The target was the bacterial enzyme fluoroacetyl-CoA thioesterase.

Target sequence: MSLSDLRPGDSAVGALVVQTEHLASAITAGAPEAFSTPALVALVERTAAEWLKAHLAPGHMTVGTAMVVNHTAPTPRGMEVRAEVTITSIDDRRIEFEWVAHDEREKIGHGTHQRAVVEASRFAARLAEKSR

Starting nanobody, numbered sequentially along the chain: EVQLVESGGGLVQPGGSLRLSCAASGFTLSDYKMSWVRQAPGKGLEWIGRIFYTGTTNYNPSLKSLVTISRDNSKNTLYLQMNSLRAEDTATYYCARNALFRSYAFDIWGQGTTVTVSS

Structure prediction before any mutation:
């Protein structure tokens, strides 16, 4: 099974409720108790990766190769954040996305993301080579 | 309050070119994916193409060589450039806002502008 089921314009949505582990203060002492940029990135990547995985043959996965993040508004603990990832191109094994994120009140971020399809066993072998 | 207003339609000769505009008010155009759609007399709706948040574009394959979508964020305006027009391109042209978080749904439409291709 290949990504032939997917086309530019197709999208998926992921969400989370902001918890203590998602706050900037959980990463850096003295930082605000607000939804962190790394946690926003993780939500976006998870949304894309899990969606693509569902459209790949067993033994294949995707790995992230680029991420552009504009985090434009803060979100407090307890509020839901939703991210929409939209495919903007598919070129062989390379998939490009744009994404937008909102909390319950407003847009909080946008950007782009790139992923590459890899065969899991070949990727694992490449990692093992580095460990030698 | 939230509105899309198309303009720039009119009569054009076969082989000619035309640029349509879509002025948005009540929202920031670049916060949404935006589409152009047309309807020829007596026909159904035909999707022309889309501009993504980033400015990347995606077109109906049958129209790809004839059209270009762009936007000017400072004027909050979407554009459709059409070239090599044919009689079959006679239609009412609409701009439409793609709904957030819903694939292939449009939540705001303009009233349309009519293009007639005739000698």
């Amino acid at each position: 099974m290949s990504l032939s089921d997917l086309r530019p314009g197709d999208s998926a949505v992921g969400a989370l409720v902001v918890q203590t582990e998602h706050l900037a203060s959980a990463i850096t002492a003295g930082a605000p108790e607000a939804f962190s940029t790394p946690a926003l990135v993780a939500l976006v990547e998870r949304t894309a990766a899990e969606w693509l995985k569902a459209h790949l043959a067993p033994g294949h996965m995707t790995v992230g190769t680029a991420m552009v993040v504009n985090h434009t508004a803060p979100t407090p603990r307890g509020m839901e954040v939703r991210a929409e990832v939209t495919i903007t191109s598919i070129d062989d094994r390379r998939i490009e996305f744009e994404w937008v994120a909102h909390d319950e009140r407003e847009k909080i971020g946008h950007g782009t993301h790139q992923r590459a399809v890899v065969e899991a066993s070949r990727f694992a072998a490449r990692l093992a080579e580095k460990s030698r | 309050e939230v509105q899309l207003v198309e303009s720039g339609g009119g009569l054009v000769q076969p082989g000619g070119s035309l640029r349509l505009s879509c002025a948005a008010s009540g929202f920031t155009l670049s916060d949404y994916k935006m589409s152009w759609v047309r309807q020829a007399p007596g026909k159904g709706l035909e999707w022309i193409g889309r501009i993504f948040y980033t400015g990347t574009t995606n077109y109906n394959p049958s129209l790809k060589s004839l059209v270009t979508i762009s936007r000017d964020n400072s004027k909050n305006t979407l554009y459709l450039q059409m070239n090599s027009l044919r009689a079959e391109d006679t239609a009412t042209y609409y701009c439409a806002r793609n709904a957030l978080f819903r694939s292939y749904a449009f939540d705001i439409w303009g009233q349309g502008t009519t293009v007639t291709v005739s000698s």

All structures and binding outcomes described here came from computational prediction, and none was measured.

The first step, Y53T in the binder's CDR2, was predicted to stabilize the complex greatly. Y53 had rested against target E98 and made a backbone hydrogen bond to it. Threonine kept both interactions and added a hydrogen bond to the same glutamate. Its hydroxyl sits close to the main chain, whereas tyrosine's lies at the far end of a ring, so it may have been better placed for such a nearby partner. Shedding the bulky ring may also have helped. The Y53T design became the current lead.

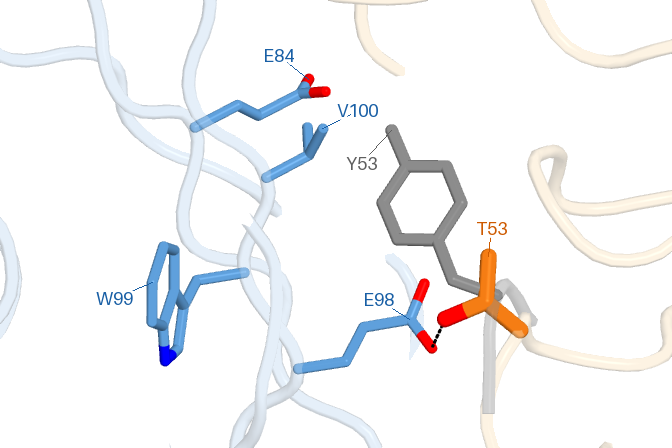
Y53T, with the old side chain in gray, the new one in orange and target residues E84, E98, W99 and V100 in blue. Dashes in these pictures mark polar contacts in a single prediction; only those that persist from model to model count as bonds in the text.

Next door in CDR2, the replacement F52Y was predicted to destabilize the complex relative to the current lead. The binder's F52 lay across target P8, G9, T86, T88 and E98, where a loop runs beside the strands. Glycine leaves the backbone exposed, and proline and threonine offer small nonpolar surfaces, a good match for a flat ring. Tyrosine kept most of this packing and formed hydrogen bonds to the backbone of target G9 and I87, but it lost P8. Those bonds may not have repaid the cost of taking the hydroxyl out of water and making room for it. F52 was retained.

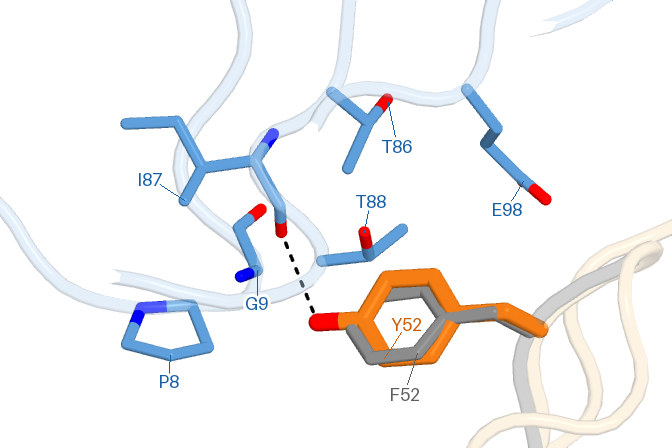
F52Y among target residues P8, G9, T86, I87, T88 and E98.

A large destabilization was predicted for N58L, farther along CDR2. Both the asparagine and the leucine leaned on target P8. Elsewhere, binder F52 lost its contact with that proline, while binder L100 gained one with target H102. Leucine might seem the natural partner for a proline ring, but here it may have disturbed how F52 sat against the same residue. The contacts did not fully explain so large an effect, and the replacement was dropped.

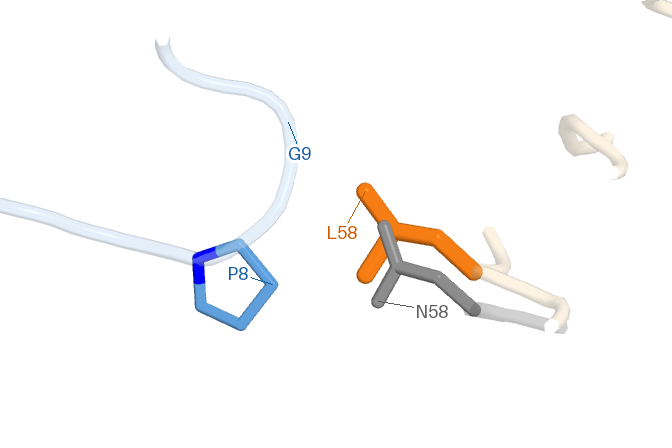
N58L beside target P8 and G9.

F52Q was predicted to destabilize the complex severely. The variant could not be placed on the target with confidence, so there were no new contacts to interpret. Glutamine is flexible and polar, and it presumably could not stand in for the broad nonpolar face that phenylalanine had laid over target P8, G9 and the adjoining strands. The current lead still carried Y53T alone.

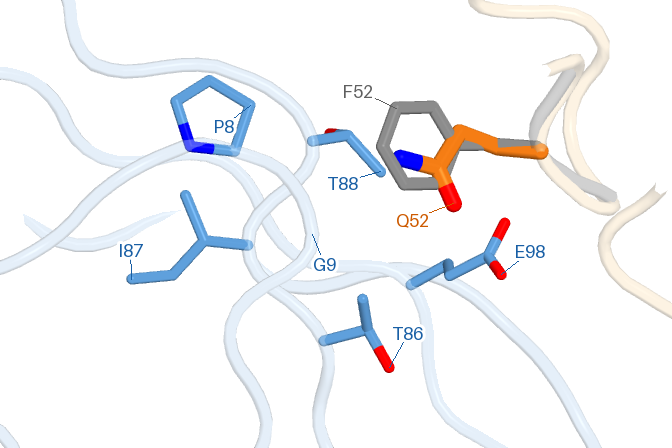
F52Q laid onto the earlier design's pose, with target P8, G9, T86, T88 and E98.

With T56K, also in CDR2, the complex was predicted to become more stable. The threonine had only grazed target T88, whereas the longer lysine reached target E96 and formed a salt bridge. The likely benefit was that a position with little to lose now supplied a positive charge to an acidic part of the surface. T56K joined Y53T in the current lead.

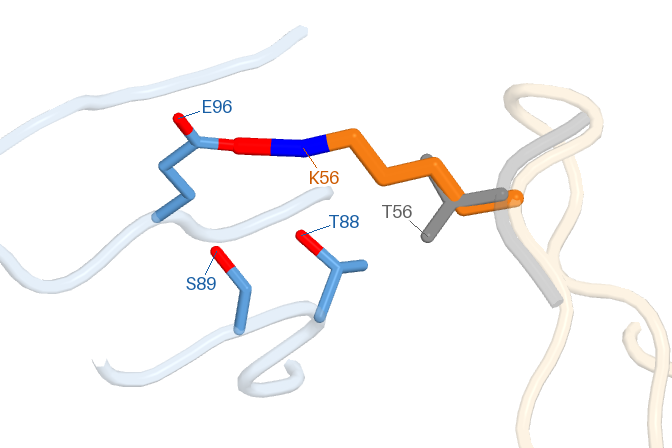
T56K near target T88, S89 and E96.

In CDR1, K33H was predicted to destabilize the complex strongly. The binder's K33 had formed a salt bridge with target E84 and a hydrogen bond with target T86. Histidine instead sat against T86 and hydrogen-bonded to target E98. The contacts around that glutamate shifted too, as binder T54 gained a hydrogen bond and packing there while binder T53 lost its packing. Histidine is shorter than lysine and mostly uncharged at neutral pH, and the new interactions apparently could not make up for the missing charge pair. The lysine stayed.

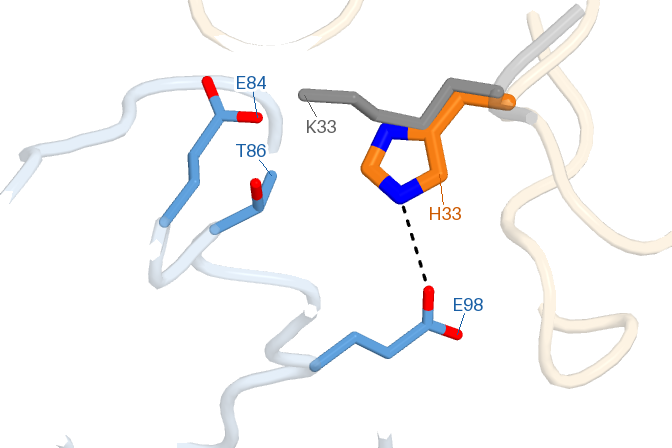
K33H with target E84, T86 and E98.

The step to R50S, at the start of CDR2, brought a large predicted destabilization. R50 had made only glancing contact with target P8 and G9, and serine made no consistent contact at all. The more telling changes lay elsewhere: binder K33 lost both its salt bridge to target E84 and its hydrogen bond to target T86, although binder N58 gained a hydrogen bond to the backbone of target P8. This suggested that the arginine helped position its neighbors or set the angle of docking, so that its few direct contacts understated its role. R50 was kept.

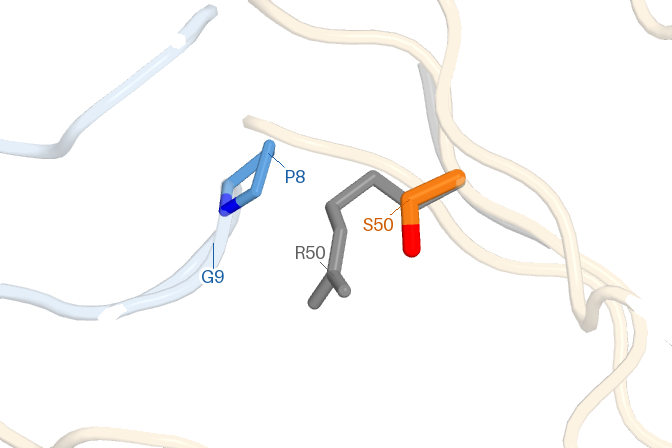
R50S next to target P8 and G9.

F101E, in CDR3, was predicted to make the complex far less stable. The binder's F101 had nestled against target V13, R82, A83, E84 and H102, with a backbone hydrogen bond to E84. Charged residues such as arginine and glutamate can help seat a ring because their side chains have nonpolar stems. No reliable binding arrangement emerged for the variant. Probably the replacement both removed the ring's packing and brought a negative charge close to target E84. It was not carried forward.

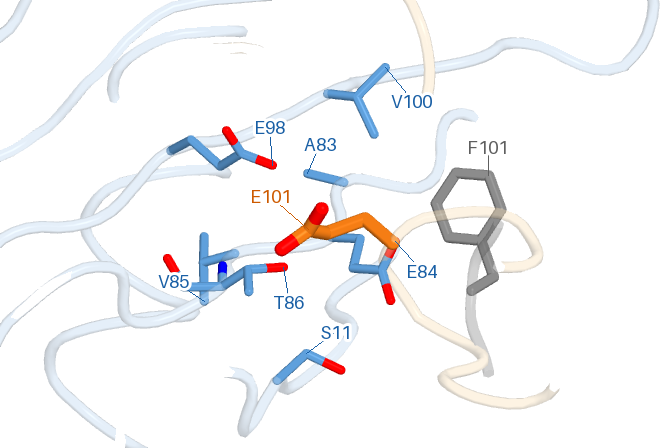
F101E superimposed on the earlier design's pose, with target residues including S11, A83, E84 and V100.

Back in CDR2, T53M was predicted to stabilize the complex. Methionine gave up the extra hydrogen bond that threonine had made to target E98, but it preserved the backbone hydrogen bond and the packing there, and it extended to target V100. A hydroxyl was therefore not required at this position. A flexible nonpolar chain lying against valine seemed to be worth more, and it found a contact that the larger, stiffer tyrosine had not made. The current lead now carried M53 and K56.

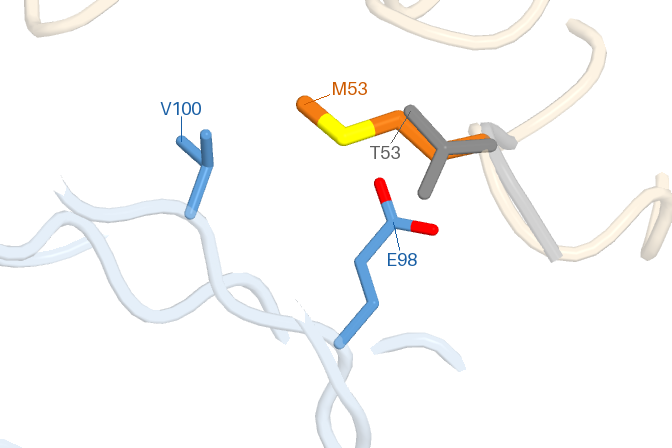
T53M alongside target E98 and V100.

For F101D in CDR3, the prediction was a sharply destabilized complex. Aspartate still touched target V13, kept the backbone hydrogen bond to target E84 and even formed a salt bridge with target R82. However, the ring's packing against target R82, A83, E84 and H102 was gone, and the new carboxylate sat near the like charge of E84. Binder Y104 also lost its hydrogen bond to the backbone of target D10. Taken with F101E, this suggested that an acid was a poor trade for the ring even when it found a positive partner. F101 remained.

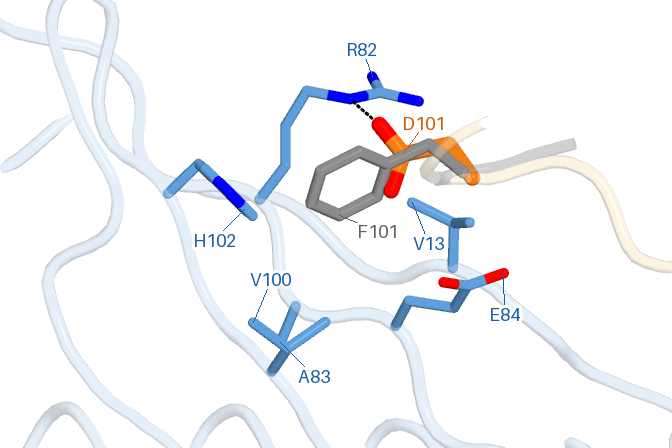
F101D among target V13, R82, A83, E84, V100 and H102.

The neighboring CDR3 replacement, R102N, was predicted to leave the stability of the complex essentially unchanged. Arginine and asparagine each just brushed target E84, and binder S103 lost a hydrogen bond to the backbone of target S11 at no evident cost. Although it was near a glutamate, R102 had formed no salt bridge, which may be why its charge was dispensable. The current lead stayed as it was.

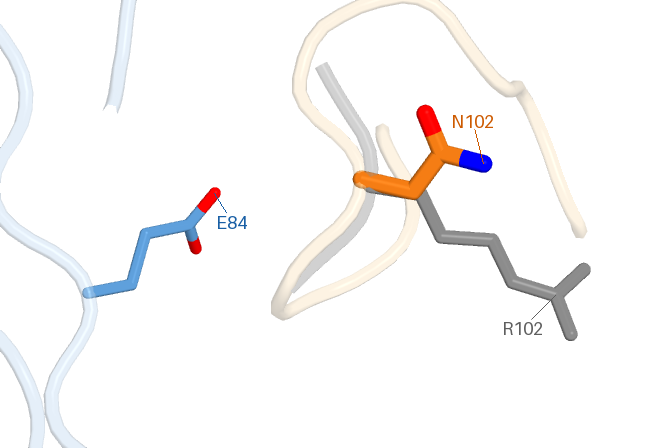
R102N beside target E84.

T54D in CDR2 was predicted to destabilize the complex heavily. The backbone hydrogen bond to target E98 survived, but it now held an acidic side chain close to that glutamate, and repulsion was the likeliest cause of the loss. The effects reached CDR3, where binder L100 came away from target H102 and binder S103 lost its bond to the backbone of target S11. New packing between binder K56 and target T88 evidently did not compensate, and T54 was retained.

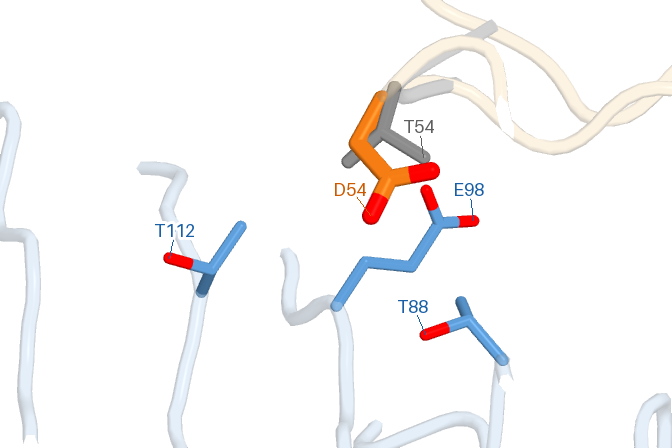
T54D with target T88, E98 and T112.

A much less stable complex was predicted for F52I. Phenylalanine had spanned the target from P8 and G9 to T86, T88 and E98, but the isoleucine variant yielded no trustworthy docking. Since isoleucine is also hydrophobic, the result pointed to shape: a shorter chain that branches next to the backbone probably could not cover the same surface as a flat ring. The replacement was set aside.

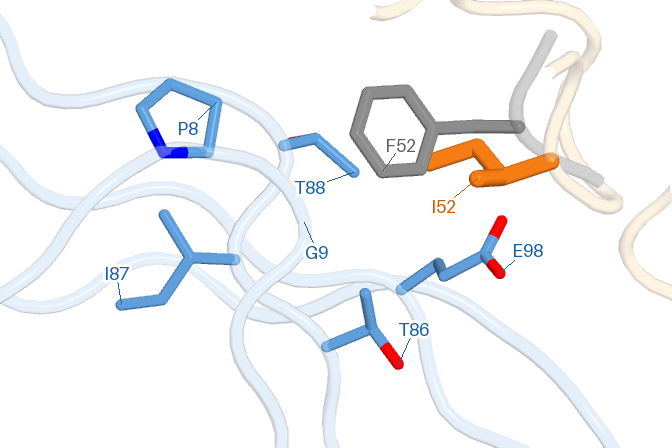
F52I overlaid on the earlier design's pose, near target P8, G9, T86, T88 and E98.

F52L was predicted to destabilize the complex by a wide margin. Leucine held on to target T86 and T88 but no longer reached P8, G9 or E98. Binder K56 lost its salt bridge with target E96, binder S103 its bond to the backbone of target S11, and binder Y104 its packing against target G9. Binder T54 did gain a hydrogen bond and packing with target E98. Such scattered changes suggested that the full ring helped seat both CDR2 and CDR3, and the current lead kept it.

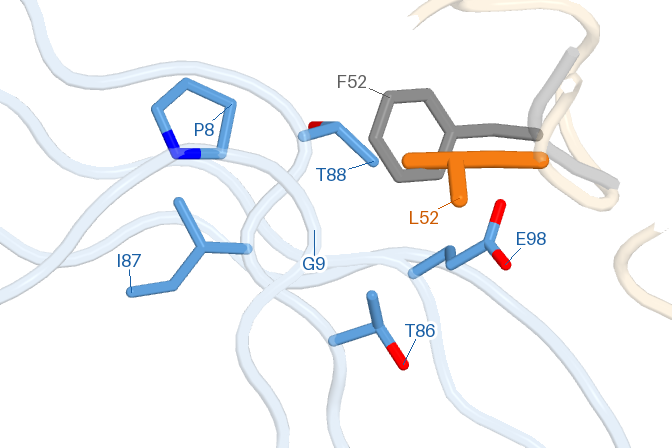
F52L against target P8, G9, T86, I87, T88 and E98.

With F52R, the predicted destabilization was severe, and the binder's position on the target was too uncertain to assign contacts. Arginine has a flat end group and a charge that could in principle pair with target E98. It is also long and strongly hydrated, and it probably suited the surface around target P8, G9, T86 and T88 much less well than phenylalanine had. The current lead was unchanged.

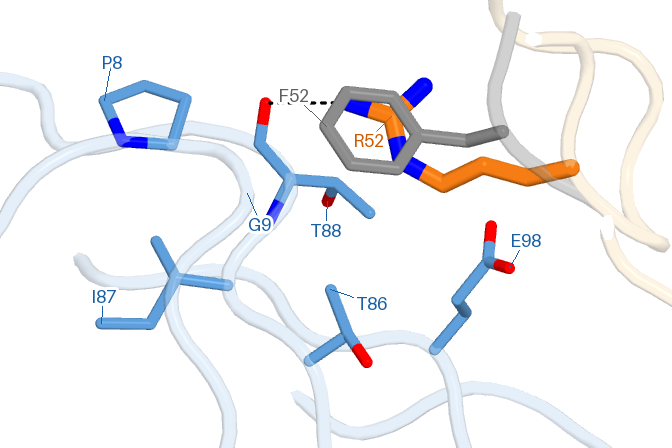
F52R placed on the earlier design's pose, with target P8, G9, T86, T88 and E98.

The best design overall was Y53M+T56K, with position 53 reached by way of threonine. It was predicted to form a far more stable complex than the starting nanobody, and its interface was modelled with confidence.

Final sequence: EVQLVESGGGLVQPGGSLRLSCAASGFTLSDYKMSWVRQAPGKGLEWIGRIFMTGKTNYNPSLKSLVTISRDNSKNTLYLQMNSLRAEDTATYYCARNALFRSYAFDIWGQGTTVTVSS

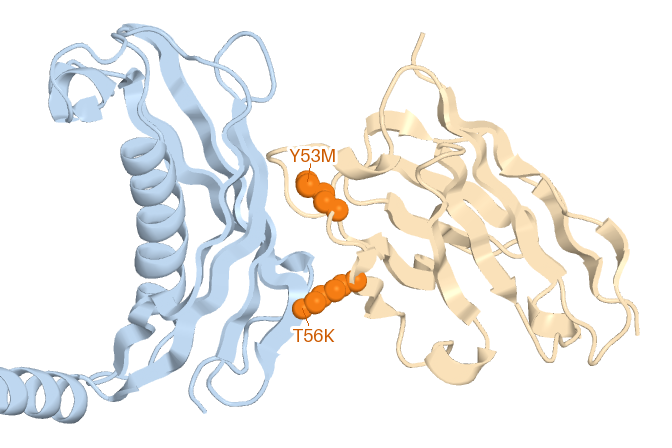
The whole final complex, with the target in pale blue, the binder in pale orange and the side chains changed by Y53M+T56K as orange spheres.

Against this target, the predictions favored a binder built around two phenylalanines: F52 over target P8, G9, T86, T88 and E98, and F101 against target V13, R82, A83, E84 and H102. At binder position 52, tyrosine was the least damaging alternative, while leucine, isoleucine, glutamine and arginine all fared far worse than phenylalanine. At position 101 only acids were tried, and both were strongly disfavored.

Around those rings, the predictions favored lysines that reached the target's glutamates, with binder K33 paired to E84 and binder K56 to E96. At binder position 53 they preferred a flexible nonpolar side chain able to reach target V100, while positions 53 and 54 kept their backbone hydrogen bonds to target E98. The modelled interface also paired binder D31 with target K107, binder L100 with target H102, binder S103 with target S11, and binder Y104 with target G9 and D10, though none of these positions was varied. The changes to avoid were losing either ring, putting an acid beside target E84 or E98, giving up the charge of binder K33, and treating binder R50 or N58 as free to change merely because they touched the target so little.